Student: The target is a DUF6883 domain-containing protein from Entotheonella.

Target sequence: MKLPEGEKAMIPEGKLRNYCLNESHPRGRNKARVFRRALGVTADNPQLLERLIRQSAVEGDAVVLRQDAYGIYYRVELEVEGLHQRERLRTLWIIRHDEEVPRLISAFIV

Starting nanobody, numbered sequentially: DVQLQASGGGSVQAGGSLRLSCVASQNIFDFLFMGWYRQVPGSQRERVALISSVKVDYAGSVEGRFTISRDNAKNSIYLQMNNLKPEDSAVYYCRAQYVGSYWGQGTQVTVSS

A model of the two together, with the target as the first chain:
Amino acid sequence: MKLPEGEKAMIPEGKLRNYCLNESHPRGRNKARVFRRALGVTADNPQLLERLIRQSAVEGDAVVLRQDAYGIYYRVELEVEGLHQRERLRTLWIIRHDEEVPRLISAFIV
Amino acid sequence: DVQLQASGGGSVQAGGSLRLSCVASQNIFDFLFMGWYRQVPGSQRERVALISSVKVDYAGSVEGRFTISRDNAKNSIYLQMNNLKPEDSAVYYCRAQYVGSYWGQGTQVTVSS
């Protein structure tokens, strides 16, 4: 299935530069290093990752992971040819019960 | 939609040089990578060179002889091919990769003995 309202997806401010692509982040640095090695994407060109994430939200195959008091959680995967091999971009989303658009939780290469 | 225009092919004797150019219809920093590929009839396209924000990479058969470069002001990449050999004869294609692949029209390179 497709992510509901994926064309209106929201990426929280700073999510990409300060977390997903931050190679000094205590919890995210290994994922950020994989973005650089696999796709050539770093904090210096975050717009490239943003466009991939927005395309995943529209075109990727979504799976409901779970539902709790906060909302419905989705996993989306998109195939992307990287610098050396095909890669799989995974994006995780929440649609809060009182909202209608997906909010990005995380993005990484699987 | 992205358009790529490749040029600079031609005929040259072995040991000679050629410079290929590829002009993109948009800012080349908008791609994950760009590169040059070549194909002889009956074979699959093979990657010759790749350029991205973080690295340049070459096929082993051309390393030391070919140089890929880019010029963002002209939305262009180039392939400088020195010390050409008959086995370098092929149709050369430029590629830009983002989510999908965009390919230029081929330009023929012919290297005679």
């Amino acid at each position: 299935m497709k992510l509901p309202e994926g064309e209106k997806a929201m990426i929280p401010e700073g999510k990409l530069r300060n977390y997903c692509l931050n190679e000094s982040h205590p919890r995210g640095r290994n994922k950020a290093r994989v973005f650089r090695r696999a796709l050539g994407v770093t904090a210096d060109n975050p717009q490239l990752l943003e466009r991939l994430i927005r395309q995943s939200a529209v075109e990727g195959d979504a799976v409901v992971l779970r539902q709790d008091a906060y909302g419905i959680y989705y996993r989306v995967e998109l195939e992307v040819e990287g610098l050396h091999q095909r890669e799989r971009l995974r994006t995780l989303w929440i649609i809060r019960h009182d909202e209608e658009v997906p909010r990005l939780i995380s993005a990484f290469i699987v | 939609d992205v358009q790529l225009q490749a040029s600079g092919g031609g005929s040259v004797q072995a040991g000679g040089s050629l410079r290929l150019s590829c002009v993109a219809s948009q800012n080349i920093f908008d791609f994950l990578f760009m590169g040059w590929y070549r194909q002889v009839p009956g074979s699959q396209r093979e990657r010759v060179a790749l350029i991205s924000s973080v690295k340049v990479d070459y096929a082993g058969s051309v390393e030391g002889r070919f140089t890929i470069s880019r010029d963002n002001a002209k939305n262009s990449i180039y392939l400088q091919m020195n010390n050409l050999k008959p086995e370098d004869s092929a149709v050369y294609y430029c590629r830009a990769q983002y989510v999908g692949s965009y390919w230029g029209q081929g330009t023929q390179v012919t290297v005679s003995s």

Tutor: All the structures and binding outcomes we discuss come from computation, not measurement.

Student: Following R95Y in the binder's CDR3, how does binding compare with the template, our best design so far?

Tutor: It is predicted to be far worse, with no reliable pose. R95 forms a salt bridge with target E81. Tyrosine removes the charge and adds a rigid ring, and either could be responsible.

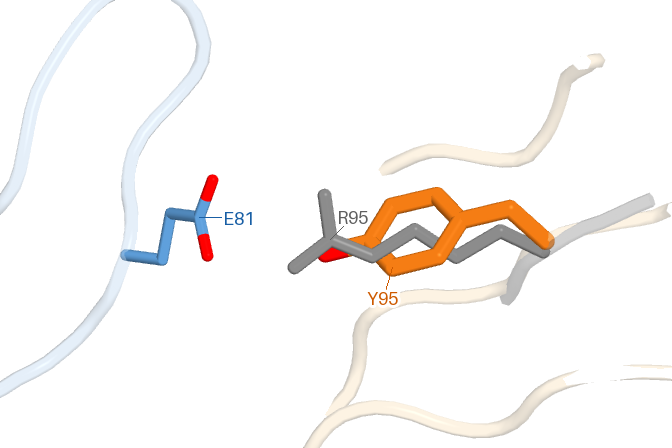
R95Y overlaid on the template's pose near E81, with the old side chain gray, the new one orange and target residues blue. These views use one predicted model apiece and draw its polar contacts as dashes; the discussion ignores those that don't recur across predictions.

Student: Does R95K push affinity up or down?

Tutor: Up, in the prediction, so this candidate becomes the template. Lysine keeps the salt bridge to target E81. Its slimmer tip may fit better, though the contacts don't show why.

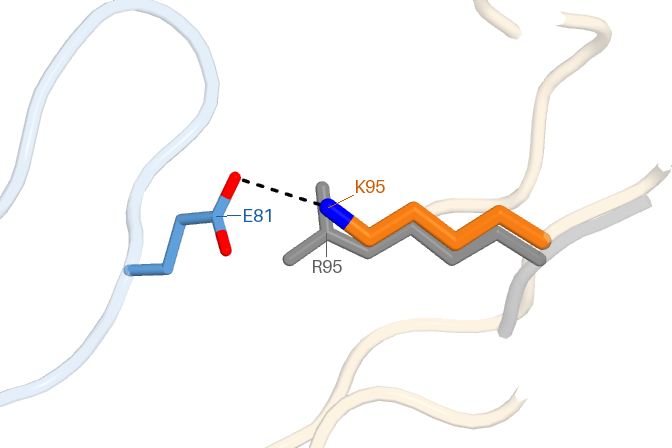
R95K beside target E81.

Student: Tell me whether F33M in CDR1 with Y98R in CDR3 leaves binding better or worse.

Tutor: Far worse, by prediction, and no placement is convincing. In the template, F33 rests on target L83, while Y98 lies against the helix carrying L48, R51 and L52. Arginine might be repelled by R51, but neither edit is isolated.

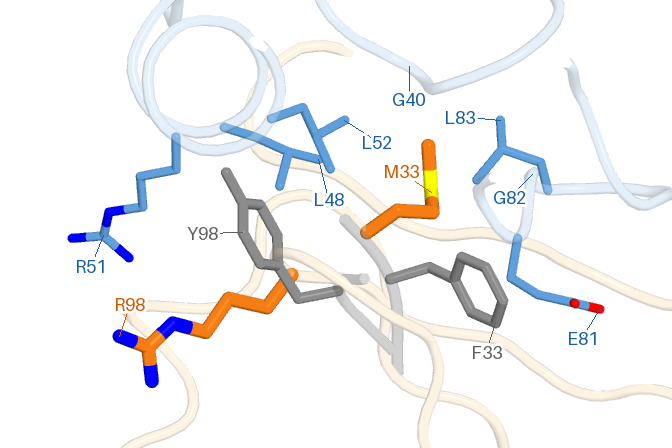
F33M and Y98R with target L48, R51, L52 and L83.

Student: What happens when the binder carries L32V in CDR1 and Y98D?

Tutor: Predicted binding deteriorates sharply, and the pose becomes uncertain. Both original residues touch target L48, and Y98 also covers R51 and L52. Shrinking both may strip away too much hydrophobic surface.

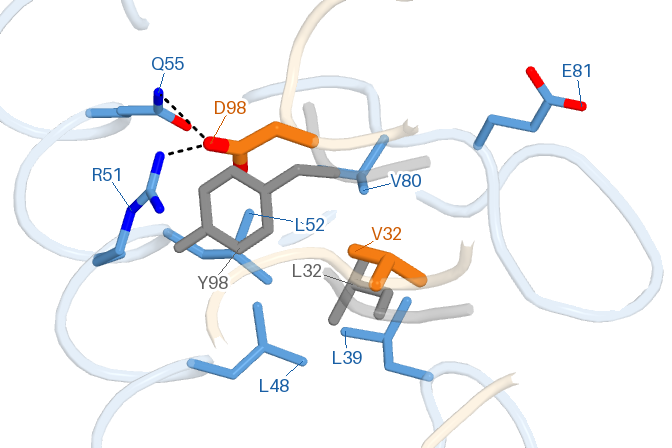
L32V and Y98D with target L39, L48, R51 and L52.

Student: How does F33Y by itself compare?

Tutor: It is predicted to bind comparably, so the template stays. Tyrosine keeps the packing on target L83, and adds packing and a backbone hydrogen bond at G82. Binder S53 loses its bond to the target's G40 backbone, perhaps offsetting that gain.

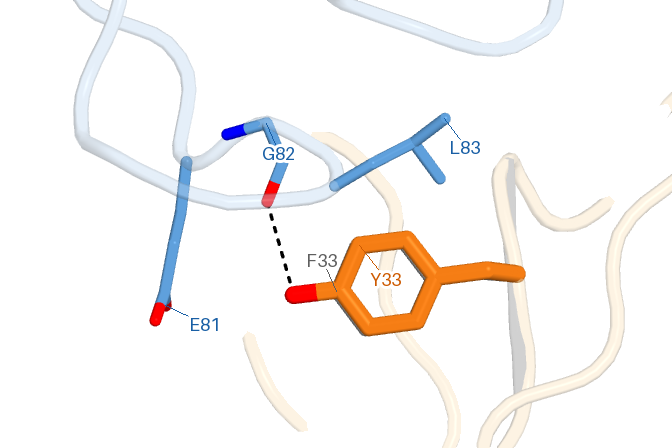
F33Y beside target G82 and L83.

Student: Does pairing F33Y with F29L, also in CDR1, move affinity up or down?

Tutor: Up, by prediction, and both edits enter the template. Y33 again engages target G82 and L83, and this time S53 keeps its bond. Residue 29 only grazes target L48 before and after. Since F33Y alone is neutral, L29 seems to help, possibly by settling the loop.

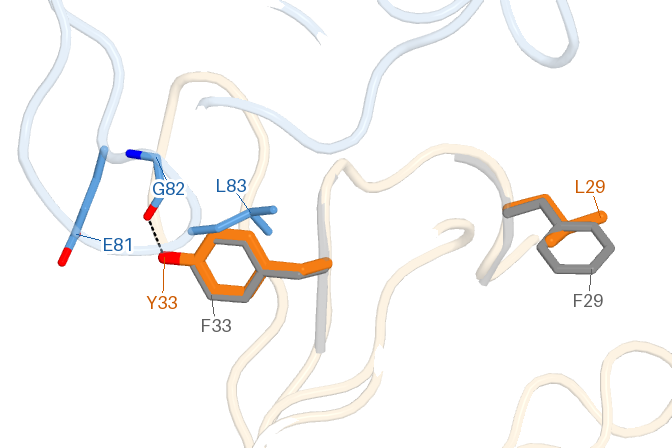
F29L and F33Y, with target E81, G82 and L83 drawn.

Student: Is binding better or worse with Y98F?

Tutor: Better, as modelled, and F98 is carried forward. The ring still lies against target R51 and L52 but gives up hydrogen bonds to the L48 and L52 backbone. Helix backbone groups mostly have partners already, so the hydroxyl may not repay the cost of leaving water.

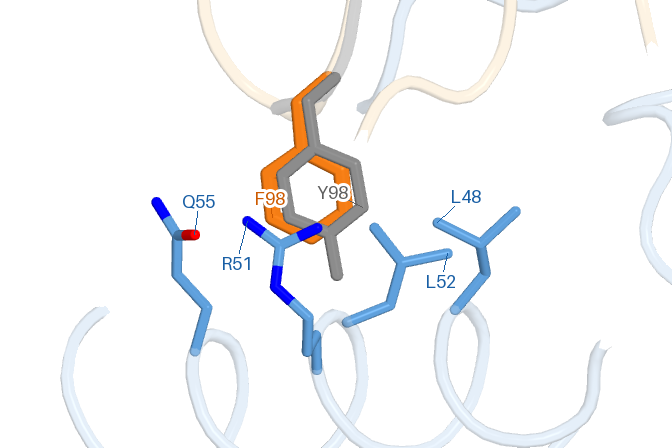
Y98F beside target L48, R51 and L52.

Student: What happens with L32I?

Tutor: Predicted binding stays level, and we keep leucine. Both isomers offer a hydrophobic side chain to target L39. Elsewhere contacts are traded: binder Y33 switches from G82 to E81, F98 gains L48 and Q55, and framework R47 loses its bond to the L83 backbone.

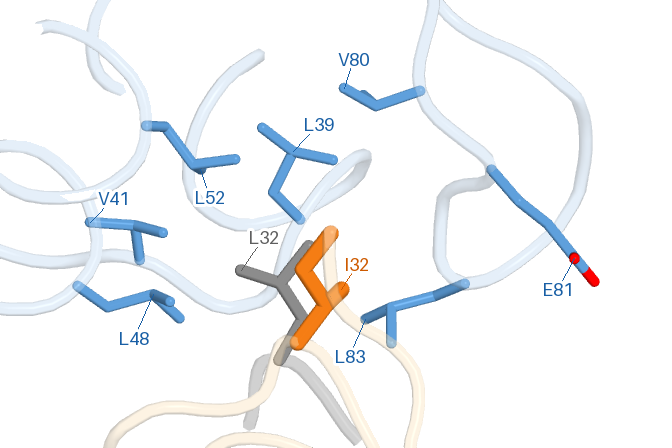
L32I among target L39, V41, L48 and L52.

Student: Following F98W, how does the binder compare?

Tutor: Comparably, the prediction says, so F98 stays. Tryptophan retains target R51 and L52, reaches L48 and hydrogen-bonds to Q55. There appears to be room for a larger ring, but no clear reward.

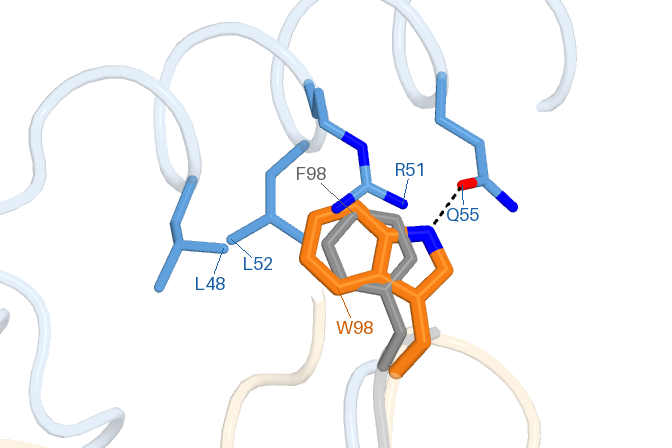
F98W beside target L48, R51, L52 and Q55.

Student: Do K95Y and S101A, both in CDR3, push affinity up or down?

Tutor: Far down, by prediction, with no dependable pose. K95 pairs with target E81, which S101 only brushes. Tyrosine at 95 is the likelier cause, given the earlier R95Y, although S101A is never tested alone.

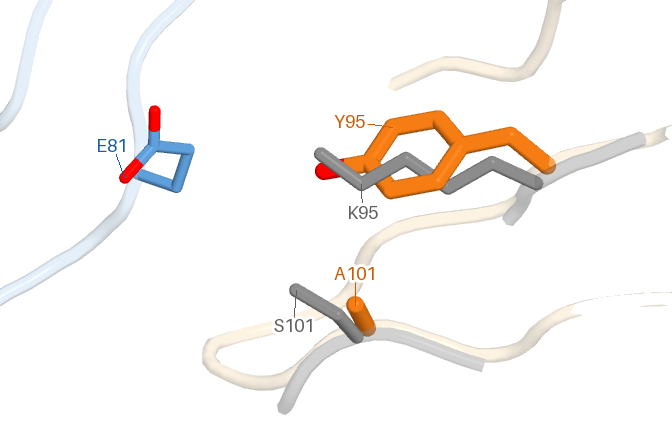
K95Y and S101A near target E81.

Student: Tell me whether S52Q in CDR2 makes binding better or worse.

Tutor: Far worse, as computed. Serine hardly touches target L83, whereas glutamine packs against it and bonds to the L39 backbone. But binder L32 loses target L39, V54 loses G40, and K55 loses H84. The longer side chain may wedge its neighbours away.

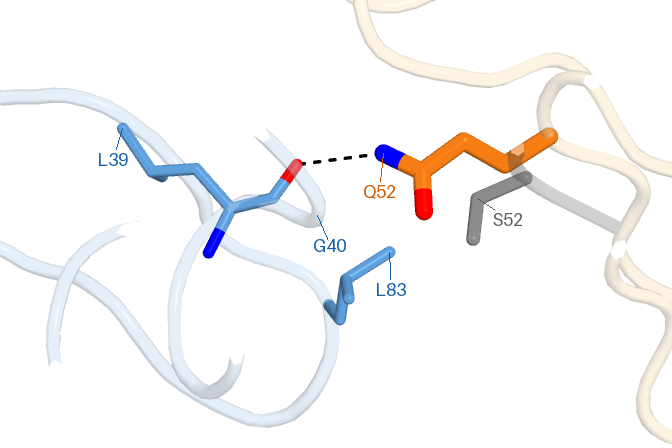
S52Q among target L39, G40 and L83.

Student: What happens when the binder carries L32K?

Tutor: Predicted binding falls steeply, and no trustworthy pose emerges. Leucine sits against target L39 in a hydrophobic patch, where burying a charge would probably be costly.

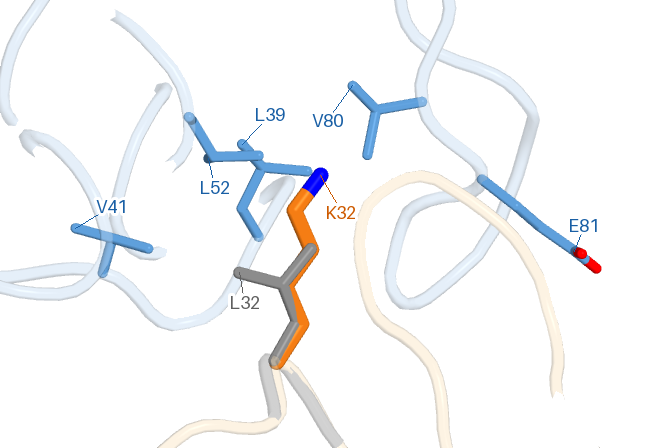
L32K overlaid on the template's pose, among target L39, V41, L52 and V80.

Student: How does D30E in CDR1 compare with the template?

Tutor: It is expected to bind comparably and isn't adopted. Both residues hydrogen-bond to target R51 through their own backbone, which plausibly makes side-chain length unimportant.

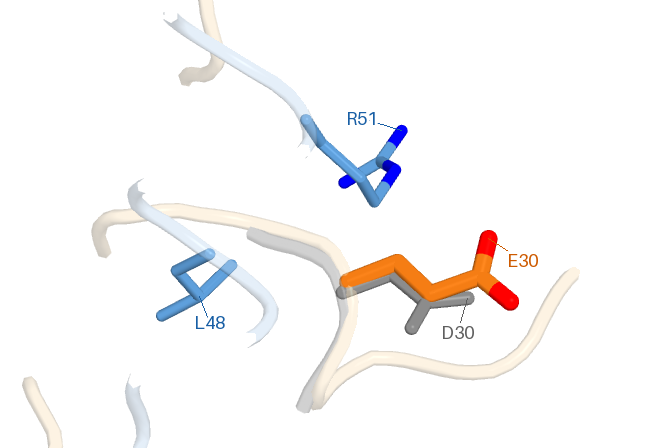
D30E beside target L48 and R51.

Student: Does L32F with L50W in CDR2 send affinity up or down?

Tutor: Down, in the prediction. F32 extends beyond target L39 to V41, L48, L52 and V80, but W50 only skims L83, where leucine packs well. Binder Y33 also loses G82, and K55 loses H84. The added bulk may lift the binder off that target loop, though we can't say which edit is responsible.

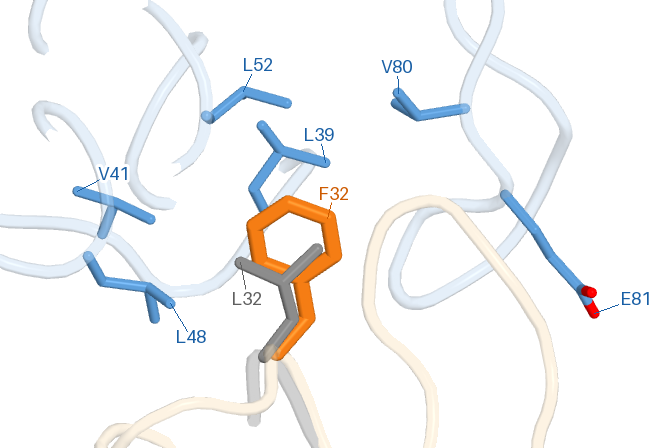
L32F among target L39, V41, L48, L52 and V80.

Student: Is binding better or worse with K95R and F98L?

Tutor: Worse, as modelled. R95 keeps the salt bridge to target E81, and L98 still touches R51 and L52, but binder D30 loses its bond to R51. Arginine already trails lysine at 95, so leucine need not be at fault.

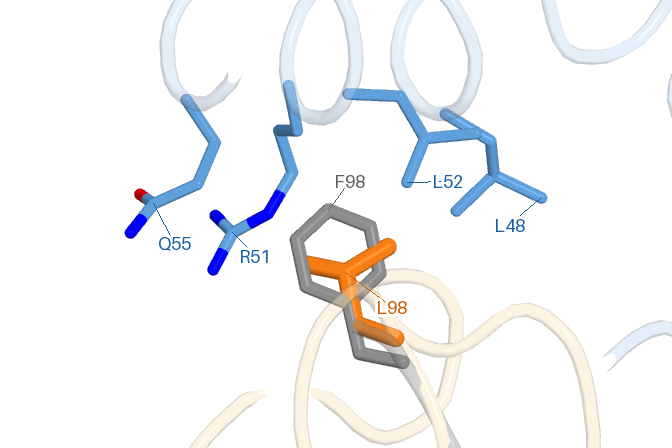
F98L beside target R51 and L52.

Student: What happens with F98Q?

Tutor: Predicted binding holds level, so the template stands. Glutamine keeps target R51 but leaves L52, which binder V99 picks up while releasing L78. The D30 bond to R51 and the K95 salt bridge also disappear. The contacts don't explain the tie, but it suggests that neither the ring nor that bridge is indispensable.

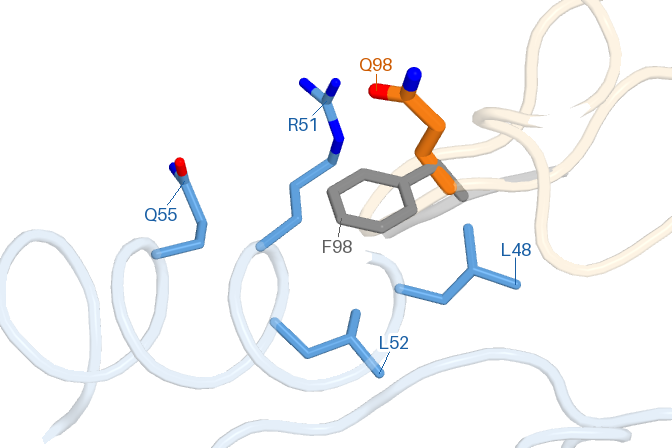
F98Q beside target R51 and L52.

Student: Following K55M in CDR2, how does the binder compare?

Tutor: It is predicted to bind about equally, and K55 stays. Methionine replaces a hydrogen bond to target H84 with packing on L83 and H84, apparently an even exchange.

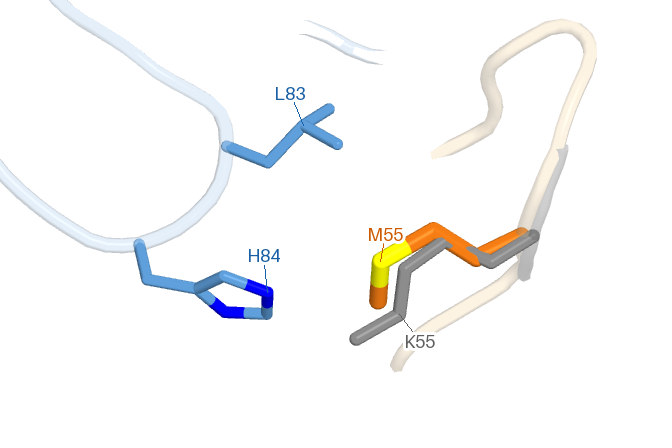
K55M beside target L83 and H84.

Student: Does Y33I push affinity up or down?

Tutor: Far down, by prediction. Isoleucine still touches target G82 and L83 but loses the hydrogen bond to the G82 backbone, and new contacts from binder L32, Q97 and F98 don't compensate. Phenylalanine also lacks that bond yet matches tyrosine earlier, so losing the flat ring probably matters more.

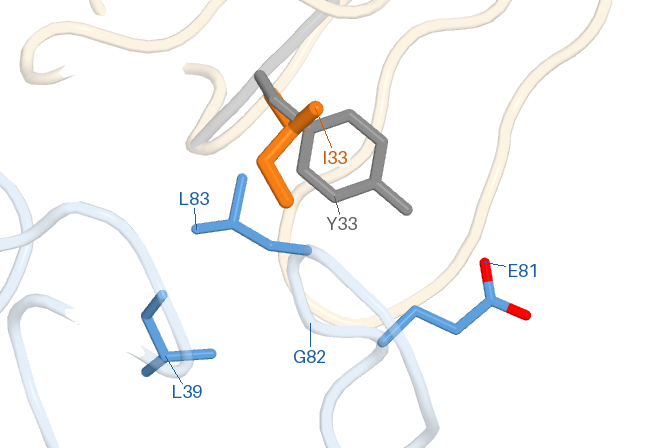
Y33I beside target G82 and L83.

Student: Which design comes out best overall?

Tutor: The template carrying F29L, F33Y, R95K and Y98F. It is predicted to bind far better than the starting nanobody, with a confidently modelled interface.

Final sequence: DVQLQASGGGSVQAGGSLRLSCVASQNILDFLYMGWYRQVPGSQRERVALISSVKVDYAGSVEGRFTISRDNAKNSIYLQMNNLKPEDSAVYYCKAQFVGSYWGQGTQVTVSS

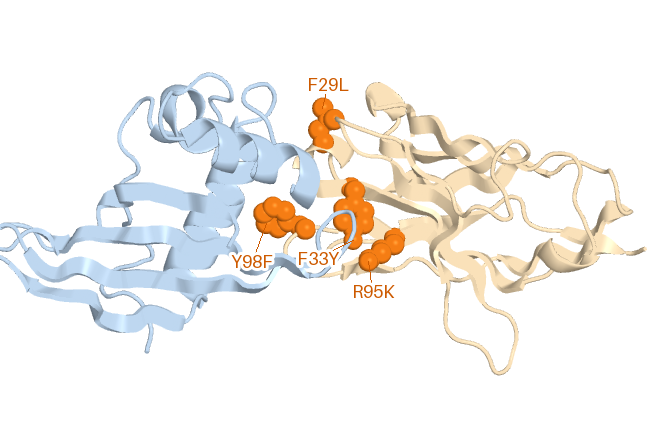
The final complex, with the target pale blue, the binder pale orange and the side chains that differ from the start as orange spheres.

Student: What does this target want from a binder?

Tutor: The predictions favor an aromatic ring at binder 33 against target G82 and L83, with Y33 accompanied by L29. They favor leucine or isoleucine at 32 against target L39, and lysine at 95 facing E81. At 98, phenylalanine suits the helix around target R51 and L52 better than tyrosine, with tryptophan and glutamine about as good as phenylalanine.

Binder R47 and L50 support the interface at target L83, S53 and V54 around G40, and V99 at Q55 and L78. Position 30 accepts either acidic residue, and 55 takes lysine or methionine.

The predictions argue against tyrosine at 95, lysine at 32, isoleucine at 33 and glutamine in place of the small S52. Charged residues at 98 and large rings at 32 and 50 are also suspect, though these appear only in paired edits. Extra contacts seem to help little when they cost the binder its fit elsewhere.